The surface covered by this binder lay on a DUF86 domain-containing protein: a helical stretch, the loop after it, and the start of the next helix. It mixed small and hydrophobic side chains with polar and charged ones. The binder was an 88-residue helical miniprotein.

Target sequence: MKDDRVYLQHIVECLDAIADYTSEGRDRFLADRKTQKATLRDLQELAESTQRRSSELKGRHADLPWAAITGFRNVLVHDYLGISLSRVWDITQRDLPTLRAAVVLMLAETQSRGPTG

Starting binder: PPLTAEEAKDALIERARRIVERAGTPEDMRRALFRLLDDARREGGDEVFTAEYVAQRKALVDDLIDDFDDLDDAKESMRAALDLFRPQ

The two are predicted to dock like this:
Amino acid sequence: MKDDRVYLQHIVECLDAIADYTSEGRDRFLADRKTQKATLRDLQELAESTQRRSSELKGRHADLPWAAITGFRNVLVHDYLGISLSRVWDITQRDLPTLRAAVVLMLAETQSRGPTG
Amino acid sequence: PPLTAEEAKDALIERARRIVERAGTPEDMRRALFRLLDDARREGGDEVFTAEYVAQRKALVDDLIDDFDDLDDAKESMRAALDLFRPQ
Repeated sequence: MKDDRVYLQHIVECLDAIADYTSEGRDRFLADRKTQKATLRDLQELAESTQRRSSELKGRHADLPWAAITGFRNVLVHDYLGISLSRVWDITQRDLPTLRAAVVLMLAETQSRGPTG
Repeated sequence: PPLTAEEAKDALIERARRIVERAGTPEDMRRALFRLLDDARREGGDEVFTAEYVAQRKALVDDLIDDFDDLDDAKESMRAALDLFRPQ
């Protein structure tokens, strides 16, 4: 109960930080190594937090690409220096807003199921 | 035209994609991907596919296999991993 909410809140915090890091545009992101490293670090923490979610919560949201997130995390752990930063940029702009919306819904569900559920 | 390291790695990624889609089990996928990496090193020379590069990619493949019993999940995970190495 409390564990899922803690991880979901951390995911939102990582997503918001990444949005801030990428707020100055693609060219700035691709040129700034410090911003790249911060973004990759928070992407790894985001992905690790999704792995700690309960099997019940993942089952209720089976439309999310849980296995893809795990694969993404494994690349970050094994070889983040070989990653295409252009692909990372695409992920931050196309995929993360959709993930954020889903996590917000999960947070709302967790509150509804809290003390009464 | 001269062979570049990037072109060789792109070709490797595309061959890996075909292996992933055609695999019948996670173990068959692992074995075929390991063979692909070994063949690339043997055929492409040490300058493009170093021993360290191959070892890192084998470790990634092993980690993905160990995480999943379900073939569809292993394929989804591997597709995501391969997309991160695509050039712009």

All structures and binding changes described here came from computation, and none was observed in an experiment.

At the start, binder helix 3 ran along target Asn74, Val75 and His78. Helix 4 reached from target Ala67 and Ala68 to Phe72 and Val75, and the binder's tail lay by target Ser86 and Arg87. Each variant was made from, and compared with, the best design so far, called the incumbent. Mutations always refer to the binder.

The first variant combined Gln56Glu and Leu64Asn in helix 3 with Gln88Asn in the tail. Predicted affinity increased, and it became the incumbent. Leu64 had rested against target Gly71 and Asn74, whereas Asn64 hydrogen-bonded to Asn74, pairing amide with amide. Asn88 added a hydrogen bond to target Asp90. These bonds may have outweighed placing Glu56 near the like charge of target Asp79, though no mutation was tested alone.

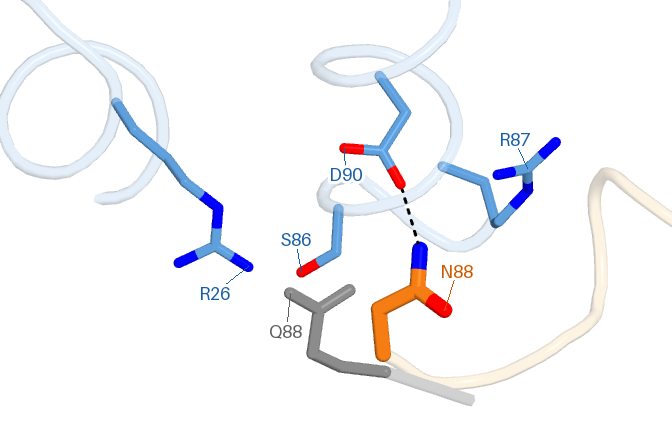
Gln88Asn near target Ser86, Arg87 and Asp90, with the old side chain in gray, the new one in orange and target residues in blue. Dashes in these pictures mark polar contacts in a single prediction; some don't hold up in repeat predictions, and the text doesn't count them.

Glu56Arg left predicted affinity about the same and was not kept. It replaced the like-charge pairing with a salt bridge to target Asp79. Exposed salt bridges often gain little, because water already stabilizes both charges.

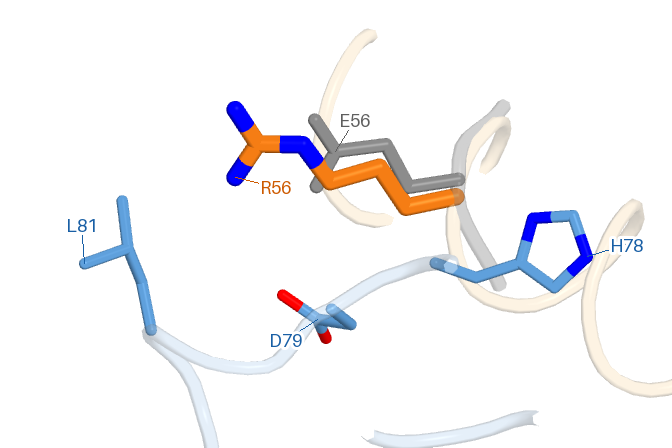
Glu56Arg with target His78, Asp79 and Leu81.

With Lys9Arg, in helix 1, predicted affinity increased, giving a new incumbent. Neither side chain touched the target consistently, so the contacts offered no explanation.

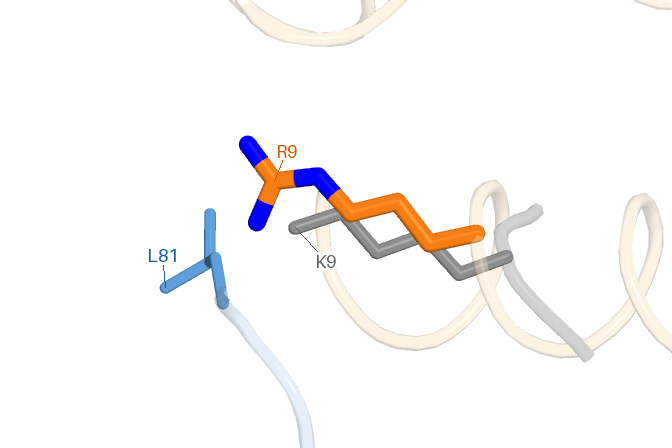
Lys9Arg with target Leu81.

Ala59Ser in helix 3, Ala81Arg in helix 4 and Arg86Met in the tail together decreased predicted affinity sharply and were discarded. The complex could not be modelled reliably. Ala59 had made no lasting contact, Ala81 had sat against target Gly71, and Arg86 had bonded through its backbone to target Ser84. A long, charged arginine may not have fitted where alanine met glycine.

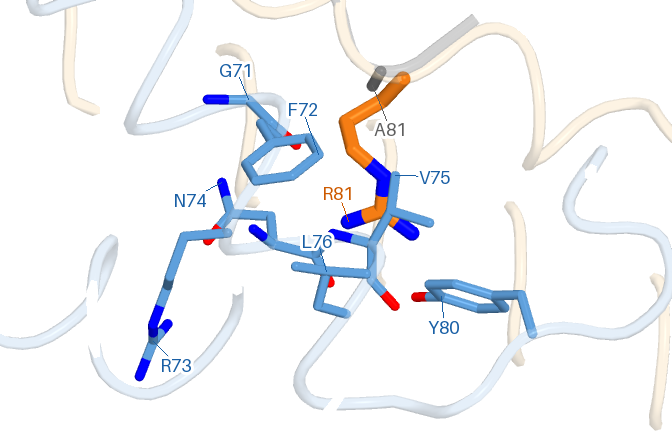
Ala81Arg, laid onto the earlier design's pose, near target Gly71, Phe72, Asn74 and Val75.

The next variant carried Asp73Asn and Ala80Ile in helix 4, plus Asn88Gly. Predicted affinity decreased greatly, and the incumbent stayed. With no dependable binding arrangement to inspect, only the old contacts gave clues: Asp73 had touched target Ala67, Ala80 target Ala68, and Asn88 target Ser86. Branched isoleucine may have crowded a close approach between alanines.

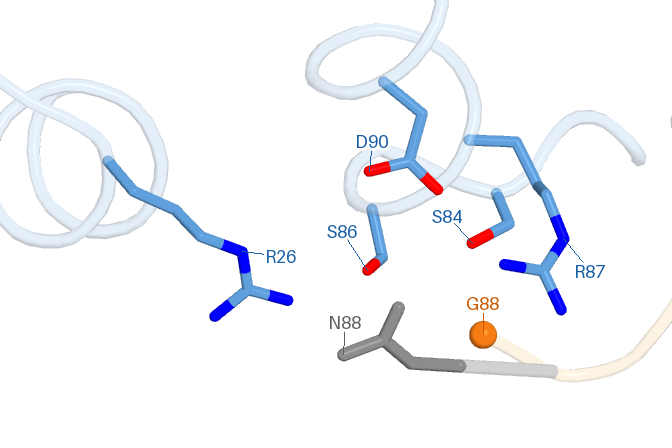
Asn88Gly near target Ser84, Ser86, Arg87 and Asp90.

Arg9Lys, Glu56Leu and Glu76Phe produced a large decrease in predicted affinity and were dropped. The binder's placement was again uncertain. Glu76, in helix 4, had lain over target Pro65, Ala67 and Ala68 and hydrogen-bonded to the backbone of those alanines, which a phenylalanine side chain cannot do. That loss was a plausible cause, although the variant also undid the helpful Arg9.

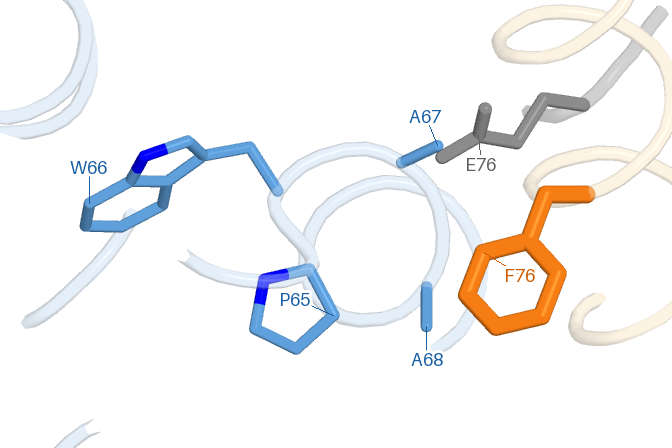
Glu76Phe with target Pro65, Trp66, Ala67 and Ala68.

When Glu56Asp, Asn64Phe and Ser77Asp were combined, predicted affinity decreased steeply, and none was retained. No trustworthy complex emerged. In the incumbent, Asn64 now only grazed target Thr70, Gly71 and Asn74, while Ser77 in helix 4 hydrogen-bonded to the backbone of target Gly71. A bulky ring and a carboxylate may both have been hard to accommodate so near the target helix.

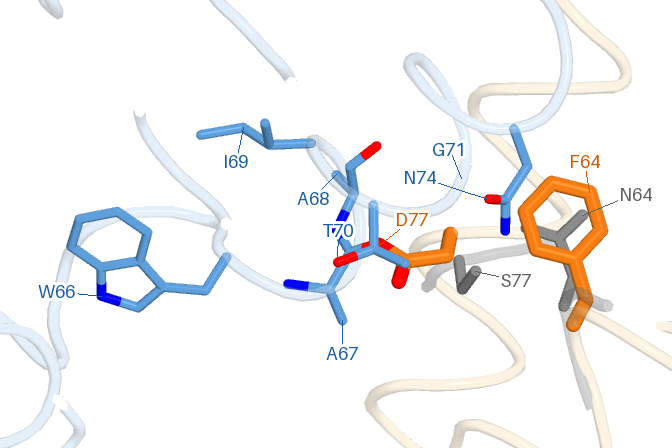
Ser77Asp and Asn64Phe, laid onto the earlier design's pose, near target Ala67, Thr70, Gly71 and Asn74.

Glu56Phe, Arg57Phe and Glu76Gln came next. Predicted affinity decreased by a wide margin, so the incumbent stood. Gln76 preserved the contacts of glutamate. In helix 3, however, Phe56 leaned on target His78 and gave up a backbone hydrogen bond to target Tyr80, while Phe57 lost arginine's bond to the backbone of target Leu81 and found no stable partner. Binder Phe85 also left target Val75 and Ile83, suggesting a loosened grip around the target loop.

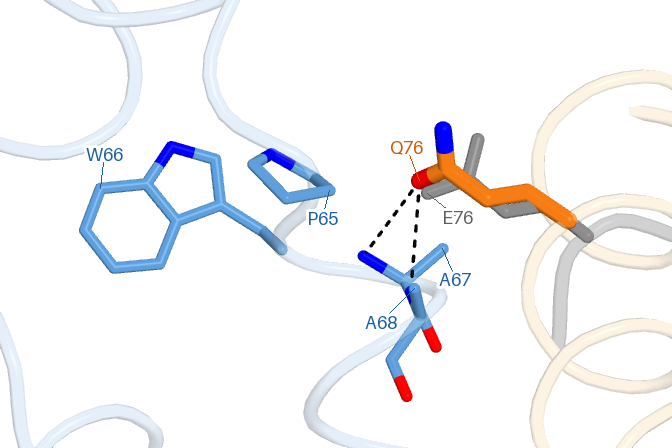
Glu76Gln with target Pro65, Trp66, Ala67 and Ala68.

Glu47Asp made no appreciable difference to predicted affinity and was set aside. It shortened an acidic side chain in a binder loop that was clear of the target before and after.

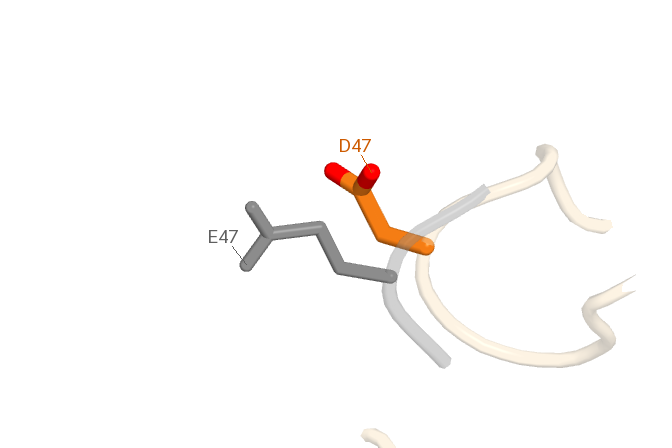
Glu47Asp, with no target residue close enough to be drawn.

For Arg9Lys, Glu56Gln and Asn64Leu, which restored starting residues, predicted affinity decreased and the incumbent remained. Leu64 regained its packing on target Gly71 and Asn74, but Gln56 lacked the bond to target Tyr80, and binder Ser77 lost its bond to target Gly71. The result agreed with the earlier gains without separating their causes.

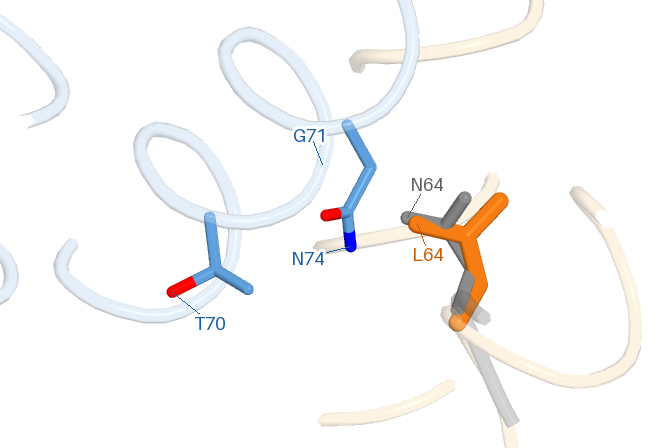
Asn64Leu with target Thr70, Gly71 and Asn74.

Arg17Phe in helix 1, with Ala74Leu and Ser77Ala in helix 4, increased predicted affinity, and all three were carried forward. Binder positions 17 and 74 stayed out of contact with the target. Ala77 gave up serine's hydrogen bond and only brushed target Ala67, Ala68 and Gly71, while binder Asp67 gained packing on target Thr70 and a hydrogen bond to target Asn74. The new residues may have stabilized the binder's fold or let it seat better, but their shares were unknown.

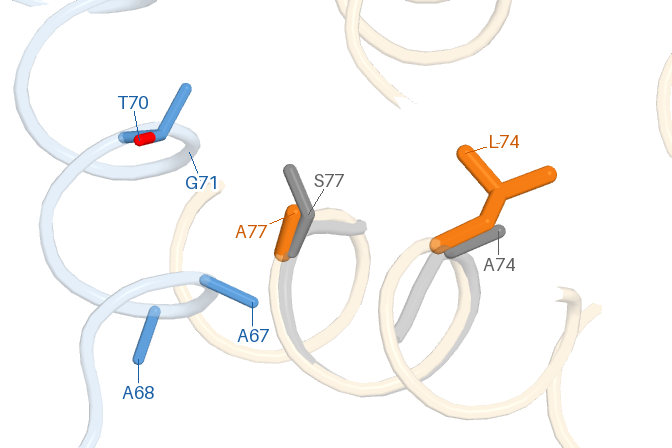
Ser77Ala and Ala74Leu near target Ala67, Ala68, Thr70 and Gly71.

Ala80Glu, Ala81Ile and Arg86Lys brought a marked decrease in predicted affinity and were rejected. Glu80 reached target Phe72 and formed a salt bridge with target Arg87, and Ile81 pressed on target Gly71 and Val75. Yet Lys86 lost the backbone bond to target Ser84, and binder Glu76 lost its bond to target Ala68. The larger side chains may have propped helix 4 away from the surface, so that new contacts came at the expense of old ones.

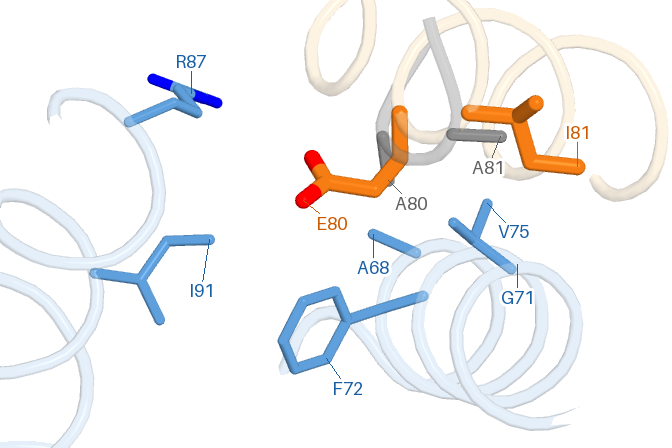
Ala80Glu and Ala81Ile with target Ala68, Gly71, Phe72, Val75 and Arg87.

Arg57Phe was then tried alone. Predicted affinity increased, and this variant took over as incumbent. Arg57 had by now been only skimming target Gly82, whereas Phe57 packed against target Leu81. Binder Tyr53 and Glu56 joined it there, and Glu56 hydrogen-bonded to target His78. Covering the hydrophobic leucine probably supplied the gain. The same mutation had made no such contact alongside Phe56 and Gln76 in an earlier background, so its value seemed to depend on context.

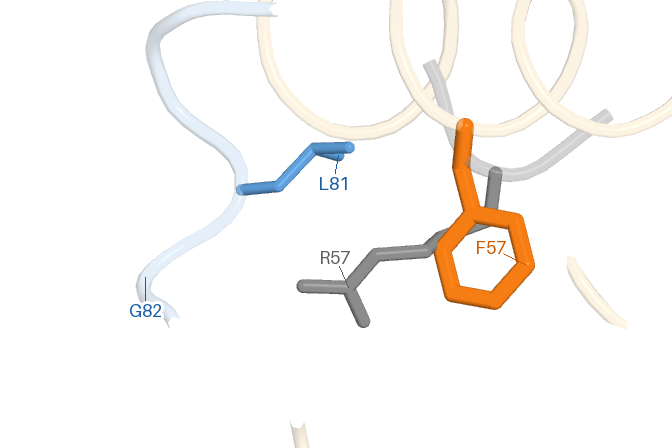
Arg57Phe with target Leu81 and Gly82.

After Glu56Gln, Phe68Asn and Phe85Leu, predicted affinity was essentially unchanged, and the incumbent was kept. Gln56 traded the bond to target His78 for bonds to the backbone of target Asp79 and Tyr80. Asn68, in the loop between helices 3 and 4, largely withdrew from target Ala67 and Thr70. Leu85 held target Val75 and Leu81 but no longer reached Gly82 or Ile83. Gains and losses may have cancelled.

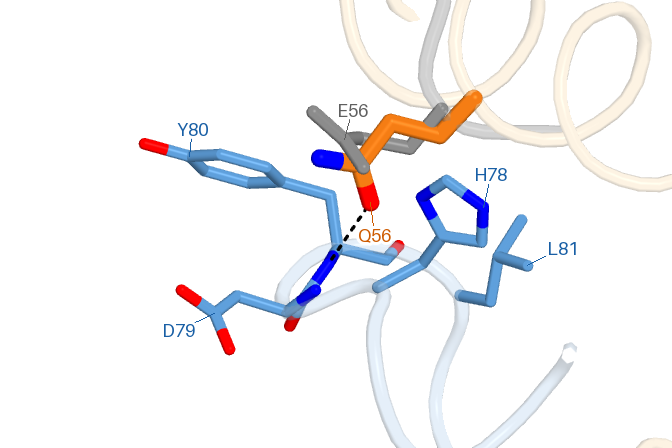
Glu56Gln with target His78, Asp79, Tyr80 and Leu81.

Ala77Leu decreased predicted affinity severely and was abandoned. Leucine made fuller contact with target Ala67, Thr70 and Gly71, but binder Asp73 lost target Ala67 and binder Glu76 lost its bond to target Ala68. This single mutation gave the clearest evidence that extra bulk here could wedge the helices apart.

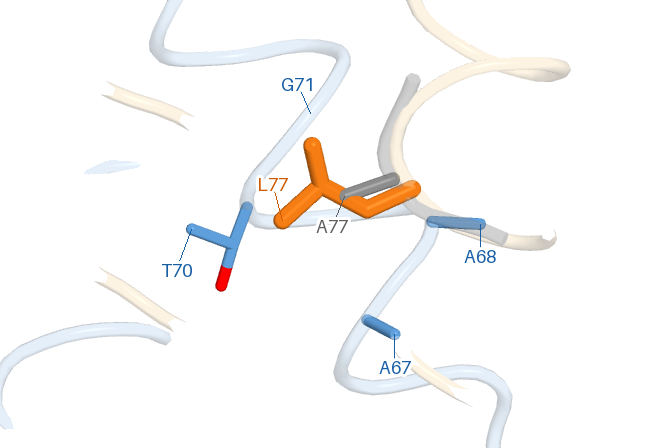
Ala77Leu with target Ala67, Ala68, Thr70 and Gly71.

Glu52Arg in helix 3 was joined by Phe68Tyr and Phe85Leu. Predicted affinity decreased, leaving the incumbent in place. Arg52 gained contact with target Tyr80, and Tyr68 added a hydrogen bond to target Thr70, but both Leu85 and binder Leu84 lost touch with target Ile83. Thinner hydrophobic packing may have contributed, although Leu85 had been tolerated in the previous combination that included it.

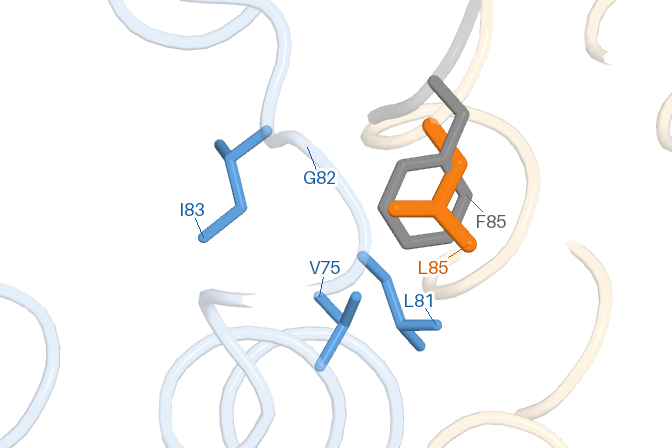
Phe85Leu with target Val75, Leu81, Gly82 and Ile83.

Under Tyr53Leu, in helix 3, predicted affinity held roughly steady, and the mutation was not adopted. Leucine packed on target Leu81 as tyrosine had, suggesting that a nonpolar surface was enough here.

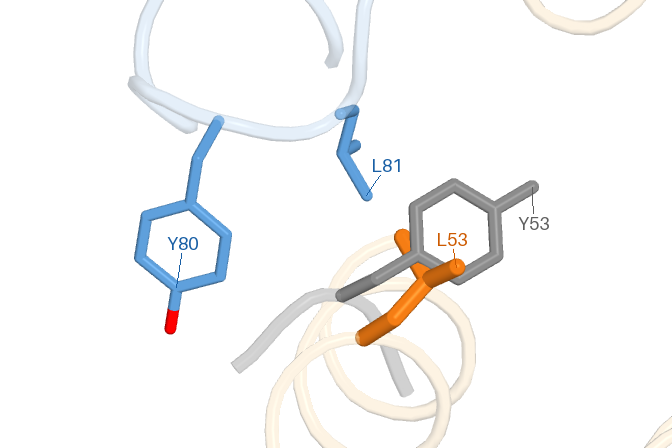
Tyr53Leu with target Tyr80 and Leu81.

Combining Tyr53Leu with Glu56Asp and Phe57Met decreased predicted affinity, and the incumbent was retained. All three positions lost their packing on target Leu81, and the shorter Asp56 no longer hydrogen-bonded to target His78. Since Leu53 alone had been tolerated, the loss probably involved the shorter acid, the missing ring at 57, or both.

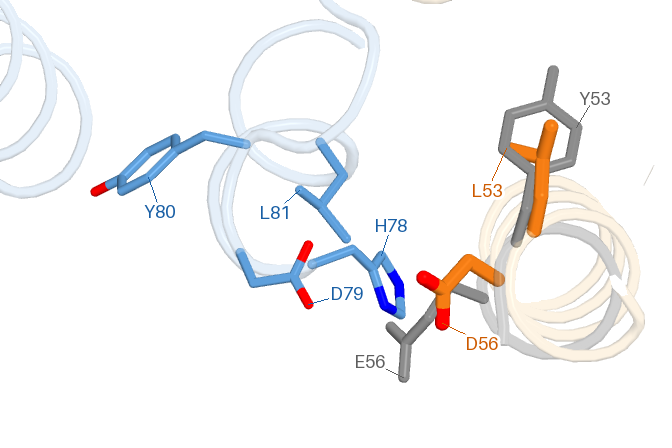
Glu56Asp and Tyr53Leu near target His78, Asp79, Tyr80 and Leu81.

The best design overall was therefore the incumbent established by Arg57Phe alone. It carried Lys9Arg, Arg17Phe, Gln56Glu, Arg57Phe, Leu64Asn, Ala74Leu, Ser77Ala and Gln88Asn, and its predicted affinity had increased greatly over the start. In its confidently modelled interface, Arg9 hydrogen-bonded to the backbone of target Gly82, a possible late clue to that mutation's benefit.

Final binder: PPLTAEEARDALIERAFRIVERAGTPEDMRRALFRLLDDARREGGDEVFTAEYVAEFKALVDDNIDDFDDLDDLKEAMRAALDLFRPN

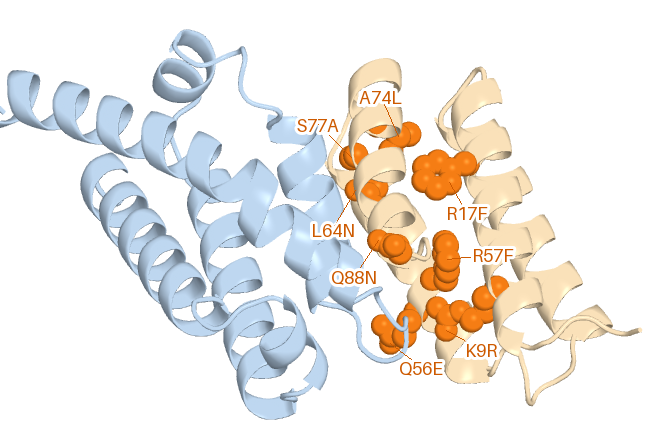
The whole final complex, with the target in pale blue, the binder in pale orange and side chains that differ from the start as orange spheres.

For this target, the predictions favored a hydrophobic cover over target Val75 and Leu81, supplied by binder Phe57, Leu60, Leu84 and Phe85, with tyrosine or leucine at 53. Beside it, they favored polar partners for target Asn74 and His78: binder Glu56, Asp63, Asn64 and Asp67. Arginine was preferred to lysine at binder position 9. The best design also held the target backbone, through binder Glu76 at target Ala68 and through the backbones of binder Leu84 and Arg86 at target Ser84.

Where helix 4 crossed target Ala67, Ala68 and Gly71, the predictions favored small residues, with alanine at binder positions 77, 80 and 81. Bulk there was the main thing to avoid, shown directly at 77 and suggested by combined mutations at 80 and 81. Added salt bridges did not by themselves signal higher predicted affinity, and new contacts were a poor trade when they displaced the close fit of this helix.